# Designing a minibinder against a Rieske protein

The target is a Rieske (2Fe-2S) protein from Gemmatimonadaceae, possibly a single domain of it: MHRATRRADGTAKYPIPAVDGATIDADNEVILVRTGGKVMAFALSCPHQRAMLKIKGGDTAFLCPKHKSEYRIDGEYIRGRATRSMDRRAITKDGRELVVDVDSVIQSDEDAAGWAAASVSV

The starting design is an 82-residue minibinder: GSEEEKLLKEIKKVFKENKKFVDEVLKKYKKEFGKFDAEDAFNQVLAKLNKDGILKLSSREMDLSDETYEELLKFFKKLINQ

Predicted starting complex, target first:
């Protein structure tokens, strides 16, 4: 049984992760990441051609299997053909829960300021 | 198509007109990564030119066909070996 995600209005709700790392909600196509005292949400797909991203260990947190684009845990572009960072989803904090707009896409190359701001402190 | 031919010409022009910026990006790339990969360097330059607003392309325009991408990569390789 999949967890804690209910969408009546295009949102998904998550508990604040207890530990740093990435969690995939494949049903809503969300990657939820806690790092550096912040939580952010990403689209599950590579910004280049929408291949499903894979979680990796080590210095590269995410990898696009199609064109080998690599991304850090905070979604920042490292290298590869995508030439832009992972797409973020809008996220807010509602009490002790996180609310993600699962239909939102914030592109680092189109809205750098919005992309940088799309996180919540935890 | 003719739209990608125009895009190819525009990108080539931007690389030529901004050669000093390209060289600076490549210098930082070599320093940061410790070894050189021409395709990776090309993608780094392209990303930086777009991020800094020197080459303003939409996400769709940045998703070049494989043919256009390879031709631009060949151009880039010649440009940096001069």
């Amino acid at each position: 049984m999949h967890r804690a995600t209910r969408r009546a209005d295009g949102t998904a709700k998550y508990p604040i992760p207890a530990v740093d790392g990435a969690t995939i909600d494949a049903d809503n196509e969300v990657i939820l990441v806690r790092t550096g005292g912040k939580v952010m949400a990403f689209a599950l797909s590579c910004p280049h051609q929408r291949a499903m991203l894979k979680i990796k260990g080590g210095d590269t947190a995410f990898l696009c299997p199609k064109h080998k684009s690599e991304y850090r845990i905070d979604g920042e572009y490292i290298r590869g053909r995508a030439t832009r960072s992972m797409d973020r989803r809008a996220i807010t904090k509602d009490g002790r829960e996180l609310v993600v707009d699962v239909d939102s896409v914030i592109q680092s190359d189109e809205d750098a300021a919005g992309w940088a701001a799309a996180s919540v402190s935890v | 198509g003719s739209e990608e031919e125009k895009l190819l010409k525009e990108i080539k022009k931007v690389f030529k007109e901004n050669k000093k910026f390209v060289d600076e990006v490549l210098k930082k790339y070599k320093k940061e990564f410790g070894k050189f990969d021409a395709e990776d360097a090309f993608n780094q330059v392209l990303a930086k030119l777009n991020k800094d607003g020197i080459l303003k392309l939409s996400s769709r325009e940045m998703d070049l066909s494989d043919e256009t991408y390879e031709e631009l990569l060949k151009f880039f390789k010649k440009l940096i070996n001069q």

The site is made of target loops, including His48, Gln49, His67, the stretch from Tyr77 to Arg84, and Gln107, Asp109 and Glu110. All structures and effects come from comparing computed interfaces, with nothing measured. Each round makes swaps in the best binder so far, the incumbent.

## Round 1: E5K+D52K

Q: What happens when helices 1 and 3 each trade an acid for lysine?

A: Predicted binding is weaker. Neither position touches the target steadily, before or after, and binder Ser59 even gains packing against target Arg84. The contacts leave the loss unexplained.

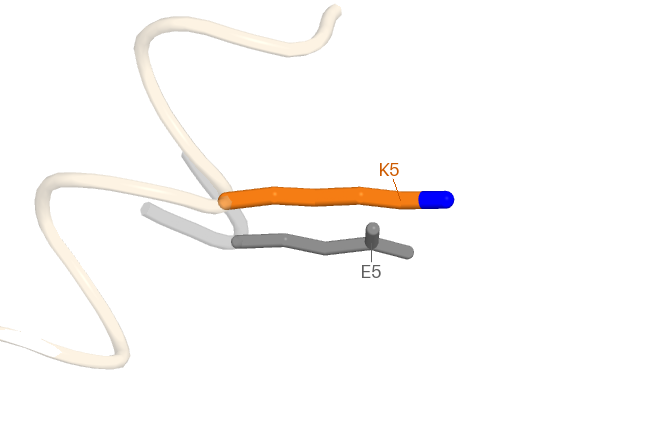
E5K, with the old side chain gray and the new one orange; target residues, blue in these close-ups, are too distant to appear. Here and below, any dashes link polar atoms that lie close in one sampled model; some don't hold up in repeat predictions, and the text doesn't count them.

## Round 2: Q44Y+Y69W

Q: How do larger aromatics fare in helices 3 and 4?

A: They are predicted to be strongly deleterious. In the incumbent, Gln44 hydrogen-bonds to the backbone of target Ile78, and Tyr69 lies against target Arg81. The variant cannot be placed reliably, perhaps because a ring disrupts one of these fits.

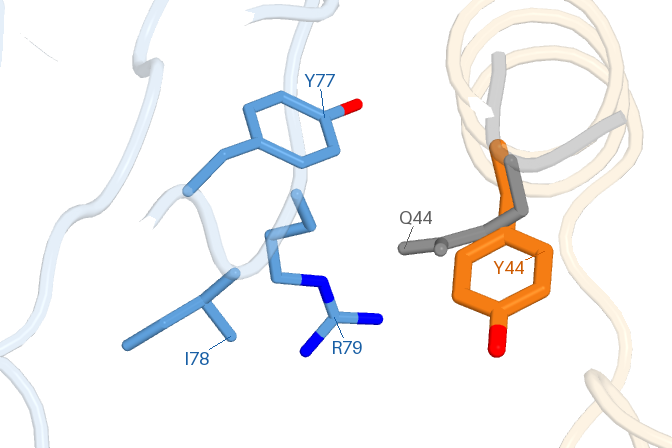
Q44Y beside target Tyr77, Ile78 and Arg79.

## Round 3: N43K+D63Y+S65W

Q: What about lysine in helix 3 and aromatics in the following loop?

A: The design is predicted to bind far worse, with no dependable pose. Binder Asn43 normally rests on target Gly80 and Thr83, while binder Ser65 grazes target Arg81. Binder Asp63 meets target His48 and forms a salt bridge with target Arg84. Removing an acid and adding a base plausibly suits this arginine-rich surface poorly.

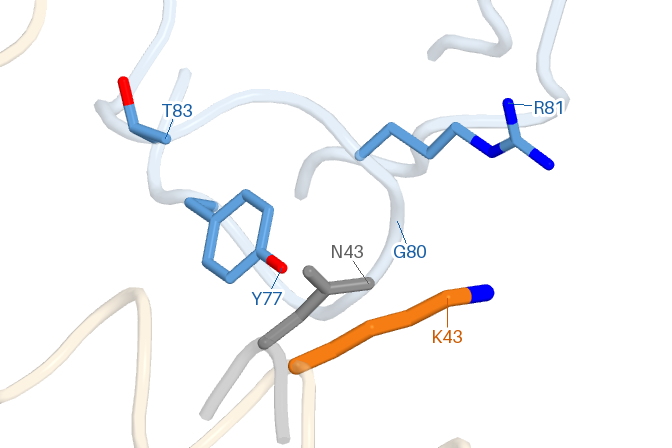
N43K near target Tyr77, Gly80, Arg81 and Thr83.

## Round 4: Q44M+A47G

Q: What do methionine and glycine do in helix 3?

A: They are expected to hurt badly, and the binder's placement becomes uncertain. Methionine lacks the amide that Gln44 offers to the backbone of target Ile78. Glycine removes the methyl group resting on target Thr83 and tends to loosen helices. Either could matter.

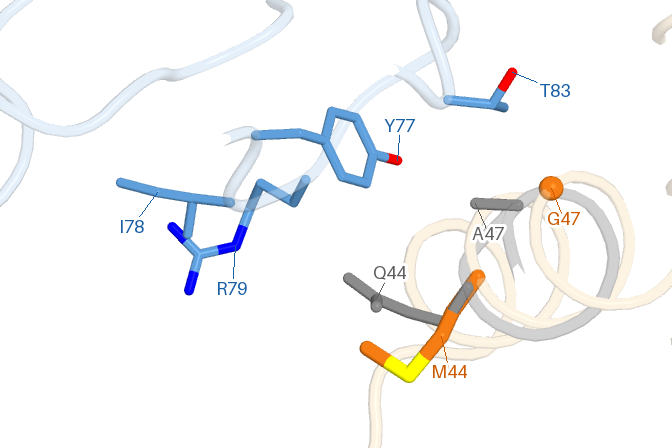
Q44M+A47G with target Tyr77, Ile78, Arg79 and Thr83.

## Round 5: E32Y+S59K+D63N

Q: How does a swap in helix 2 combine with two in the loop?

A: The variant underperforms heavily in silico and has no trustworthy pose. Binder Glu32 only brushes target Arg72, but binder Ser59 hydrogen-bonds to target Gln107, Asp109 and Glu110. Lysine may be too long for that spot, and Asn63 lacks the charge to pair with target Arg84.

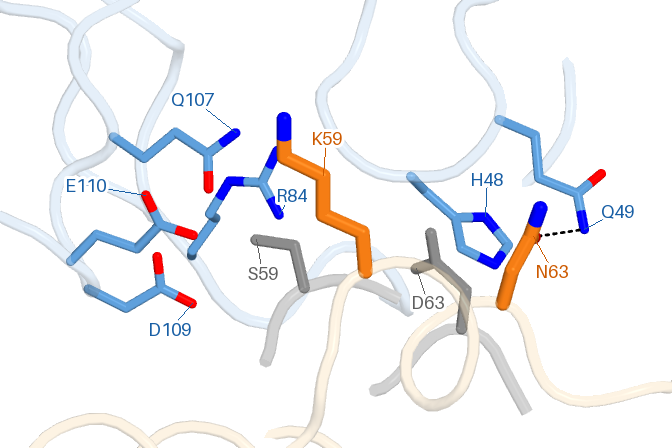
S59K+D63N among target His48, Arg84, Gln107, Asp109 and Glu110.

## Round 6: L26I+F33E+F42L

Q: What follows from replacing a leucine and two phenylalanines in helices 2 and 3?

A: Predicted binding is stronger, and this becomes the incumbent. Where binder Phe33 packed against target Arg79, Glu33 forms a salt bridge. That charge match is a likely contributor, though the swaps at 26 and 42, which lack steady target contacts, may also count.

Other contacts adjust. Binder Asn43 trades target Thr83 for Arg81, binder Ala47 reaches target Tyr77, and binder Asn50 hydrogen-bonds to target Asp109. Binder Ser59 releases target Gln107 and Glu110.

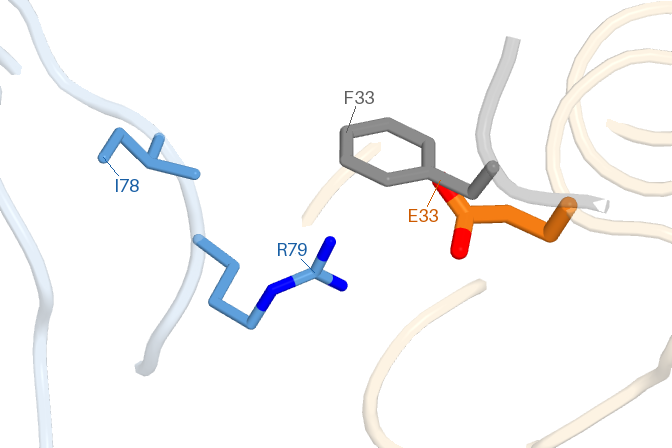
F33E next to target Ile78 and Arg79.

## Round 7: S59W+R60S+M62W

Q: What if the loop takes two tryptophans and a serine?

A: The design is predicted to bind worse. Binder Ser59 had hydrogen-bonded to target Arg84 and Asp109, whereas Trp59 lies against target Pro47, His48 and Arg50. Ser60 removes a positive charge near target Arg50, and Trp62 newly engages target Arg81, Thr83 and Arg84. However, binder Asp63 loses target His48 and Arg84, bonding to Gln49 instead. The new contacts apparently do not repay the lost ones.

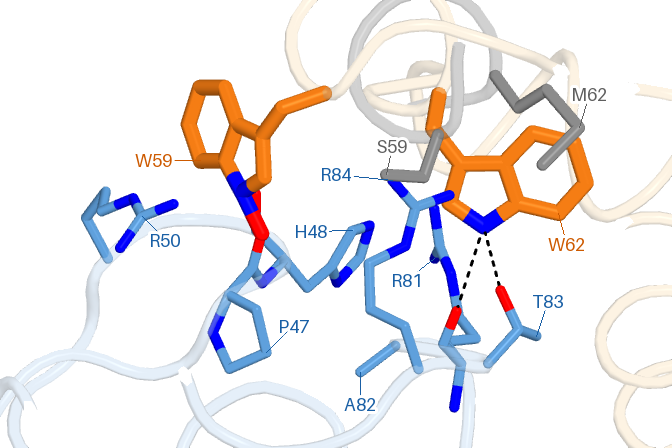
S59W+M62W, with the old binder laid onto the new pose, near target Pro47, His48, Arg50 and Arg81 to Arg84.

## Round 8: E39H+S58D+R60Q

Q: What comes of altering charges in helix 3 and the loop?

A: The swaps are predicted to be severely deleterious, leaving the pose unresolved. Binder Glu39 and Ser58 had only skimmed target Arg81 and Glu110, respectively, and binder Arg60 sat near target Arg50. One possibility is that Asp58 repels target Glu110.

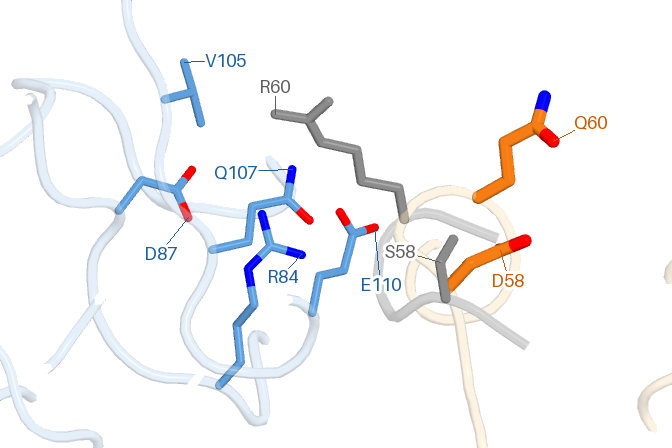
R60Q+S58D near target Arg84, Gln107 and Glu110.

## Round 9: Q44V+S59A+D63A

Q: How do small nonpolar residues do at these three positions?

A: Predicted binding is much weaker, and no convincing pose emerges. The binder gives up the polar side chains that engaged target Ile78, Arg84 and Asp109. Valine and alanine cannot supply those hydrogen bonds or the salt bridge, though the individual costs are unknown.

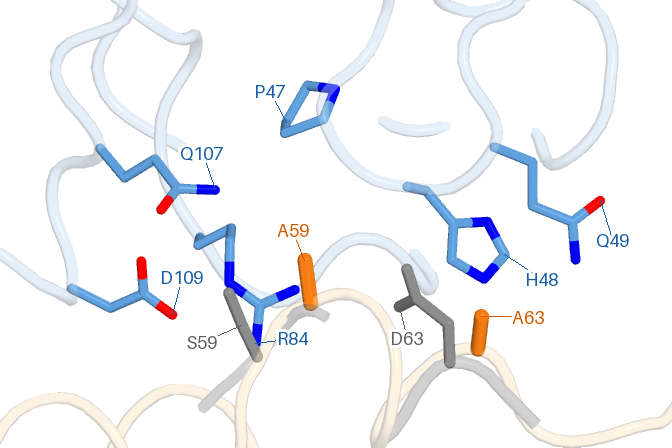
S59A+D63A with target His48, Gln49, Arg84 and Asp109.

## Round 10: D63L+D66I

Q: What happens when aspartates in the loop and helix 4 turn hydrophobic?

A: The pair is expected to hurt greatly. Binder Asp63 had paired with target Arg84, while binder Asp66 paired with target Arg81 and hydrogen-bonded to His67. Losing both charge partners may be why the variant finds no clear placement.

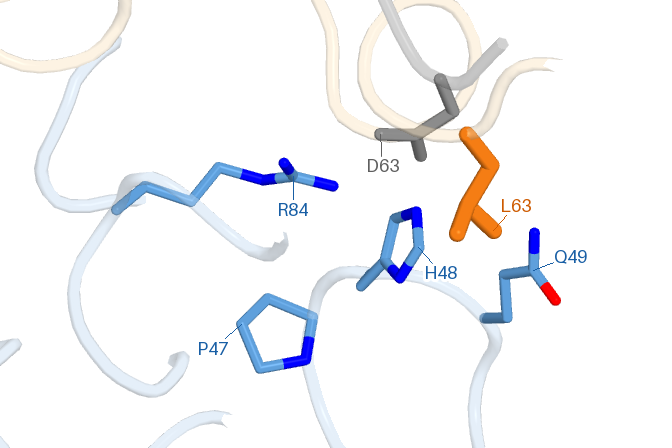
D63L, with the variant laid onto the earlier pose, near target Pro47, His48, Gln49 and Arg84.

## Round 11: N43Q+D66L

Q: What about a longer amide in helix 3 and leucine in helix 4?

A: This underperforms by a wide margin in silico, without a reliable pose. Glutamine may crowd target Gly80 and Arg81, where binder Asn43 fits. Leucine cannot reproduce the bonds from binder Asp66 to target His67 and Arg81.

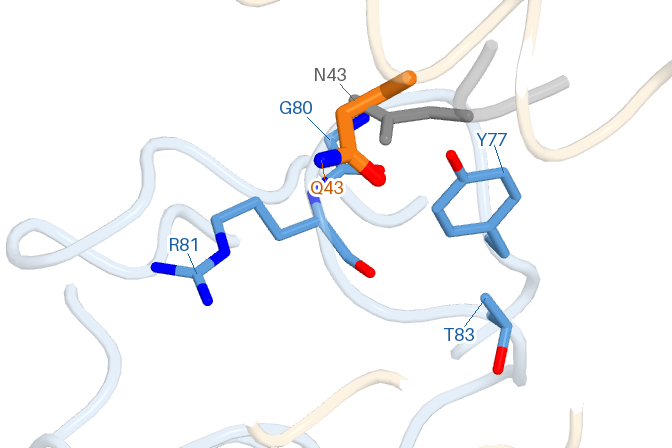
N43Q against target Tyr77, Gly80, Arg81 and Thr83.

## Round 12: A47N+D63W+D66Q

Q: How does the binder respond to two amides and a tryptophan?

A: It is predicted to bind worse, in a shifted pose. Binder Asn47 keeps alanine's packing on target Tyr77 and Thr83 and adds hydrogen bonds to the backbone of target Ala82 and Thr83. Binder Asn50, Leu57 and Ser58 also reach that threonine. But Trp63 has no steady partner, and Gln66 only hydrogen-bonds to target Arg81. The lost salt bridges may outweigh the gains.

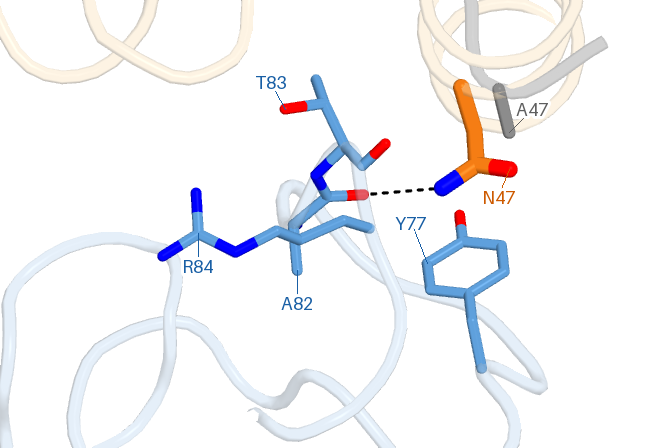
A47N with target Tyr77, Ala82, Thr83 and Arg84.

## Round 13: S59P+D63L

Q: What do proline and leucine do in the loop?

A: They are predicted to be deleterious. Binder Pro59 still touches target Arg84 and Asp109, but without serine's hydrogen bonds. Binder Leu63 still touches target His48, but has no salt bridge to Arg84. Packing alone seems insufficient here.

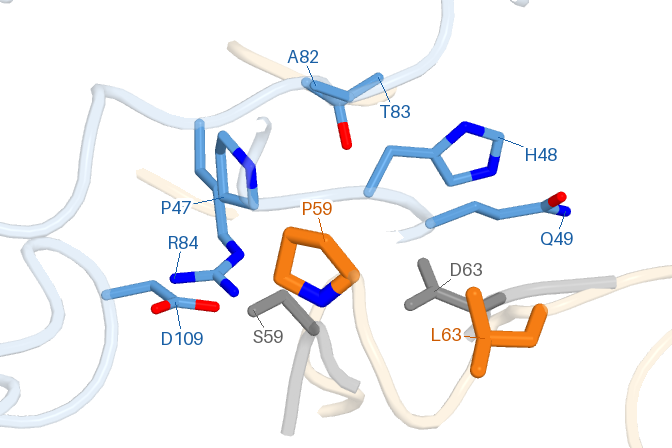
S59P+D63L among target His48, Thr83, Arg84 and Asp109.

## Round 14: Q44M+L64E

Q: What results from methionine in helix 3 and another acid in the loop?

A: Predicted binding is far weaker. Binder Leu64 had used its backbone to bond to target Arg81; Glu64 forms a salt bridge there and hydrogen-bonds to target His48. Yet binder Met44 loses the hydrogen bond to target Ile78, binder Asp40 loses its bridge to target Arg79, and binder Asp63 loses target His48 and Arg84. A new charge pair can come at the expense of existing ones.

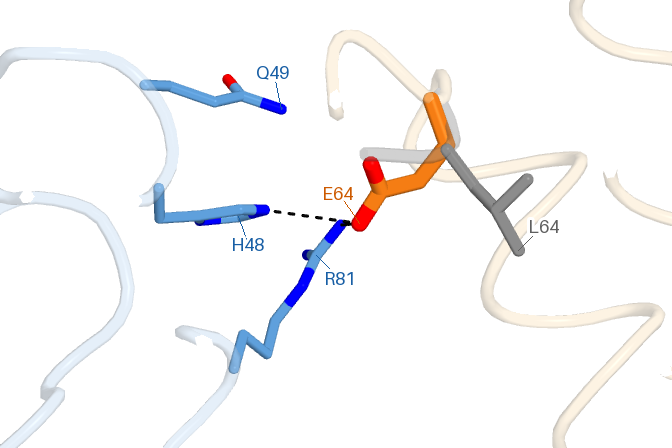
L64E near target His48, Gln49 and Arg81.

## Round 15: L49M+L57G+D63S

Q: How does methionine in helix 3 fare with two smaller loop residues?

A: The variant outperforms in silico and takes over as incumbent. Positions 49 and 57 make no steady target contact before or after. Binder Ser63 gives up target His48 and Arg84 and merely grazes Gln49. The contacts do not explain the gain, though glycine might let the loop settle differently. The Asp63 salt bridge is evidently dispensable in this setting.

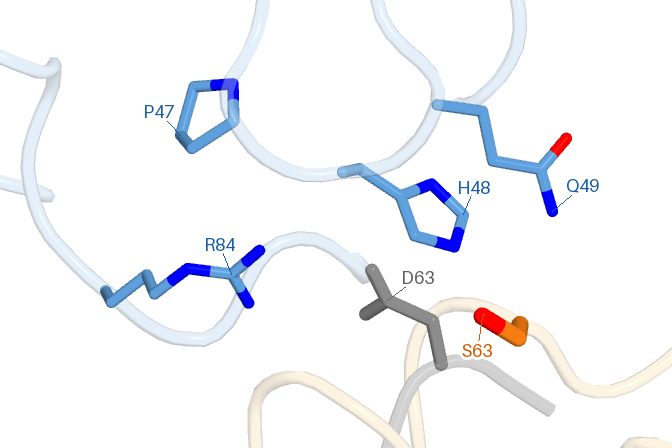
D63S with target Pro47, His48, Gln49 and Arg84.

## Round 16: K48A+N50L

Q: What if two polar residues in helix 3 become nonpolar?

A: The combination is expected to hurt. Binder Asn50 had touched and hydrogen-bonded to target Asp109, while Leu50 just brushes target Thr83. Position 48 has no steady target contact either way. The lost bond may matter, but so may the lysine.

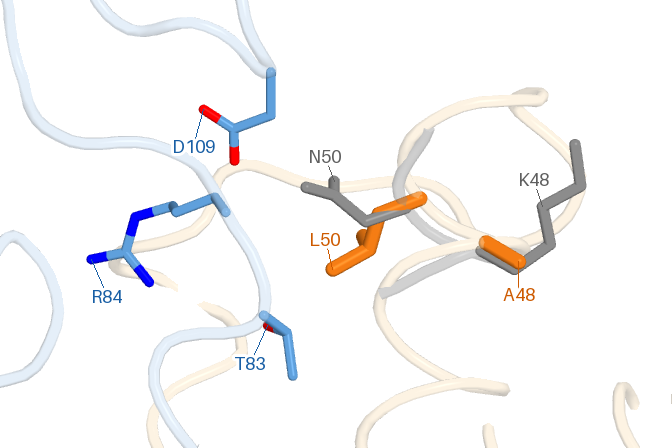
N50L+K48A near target Thr83, Arg84 and Asp109.

## Round 17: N50L+S63D

Q: What happens when leucine at 50 is paired with aspartate at 63?

A: This is predicted to be beneficial, and both swaps are kept. Binder Leu50 again gives up target Asp109, but binder Asp63 recovers target His48 and the salt bridge to Arg84. Binder Ser58 now engages target Asp109 and Glu110, and binder Ser59 bonds to the backbone of target Ala82, while binder Leu46 leaves target Thr83. The restored charge pair plausibly helps, although neither swap is tested alone.

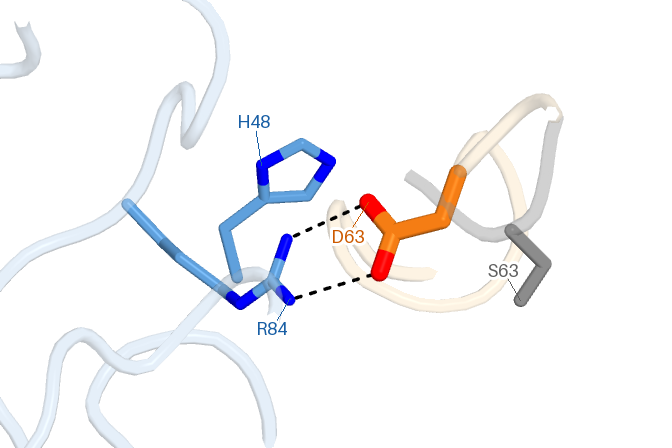
S63D, with the old binder laid onto the new pose, beside target His48 and Arg84.

## The final design

The best design overall comes from round 17: GSEEEKLLKEIKKVFKENKKFVDEVIKKYKKEEGKFDAEDALNQVLAKMLKDGILKGSSREMDLSDETYEELLKFFKKLINQ

It carries L26I+F33E+F42L+L49M+N50L+L57G, with Asp63 restored. It is predicted to bind far better than the start, and its interface is modelled with confidence.

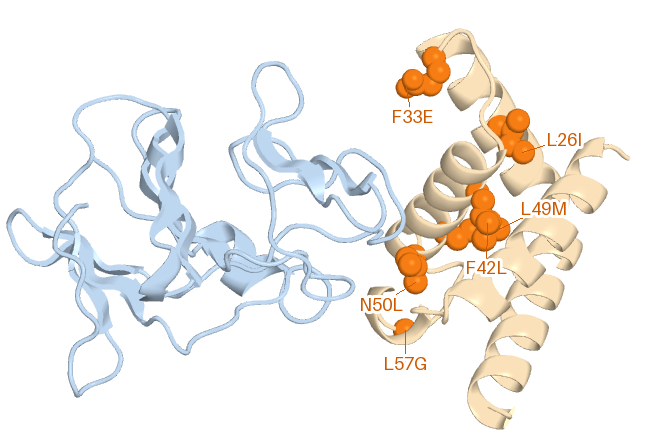
The final complex, with the target pale blue, the binder pale orange and side chains that differ from the start as orange spheres.

## What this target wants

The predictions favor acids facing the target's arginines: binder Glu33 and Asp40 at Arg79, Asp66 at Arg81 and His67, and Asp63 at Arg84, although one improved design does without that last pair. Binder Tyr69 and the backbone of Leu64 also hold target Arg81.

Along helix 3, they favor compact Asn43 and Ala47 against the target's Tyr77 to Thr83 stretch, with the Gln44 amide bonding to the Ile78 backbone. In the binder's loop, small polar Ser58 and Ser59 hydrogen-bond around target Arg84, Asp109 and Glu110, and binder Arg60 pairs with target Asp109.

Since swaps always come in groups, the cautions are inferences. The predictions argue against bulky aromatics in the loop, against replacing Gln44, Ser59 or Asp66, and against adding contacts that displace the existing polar network.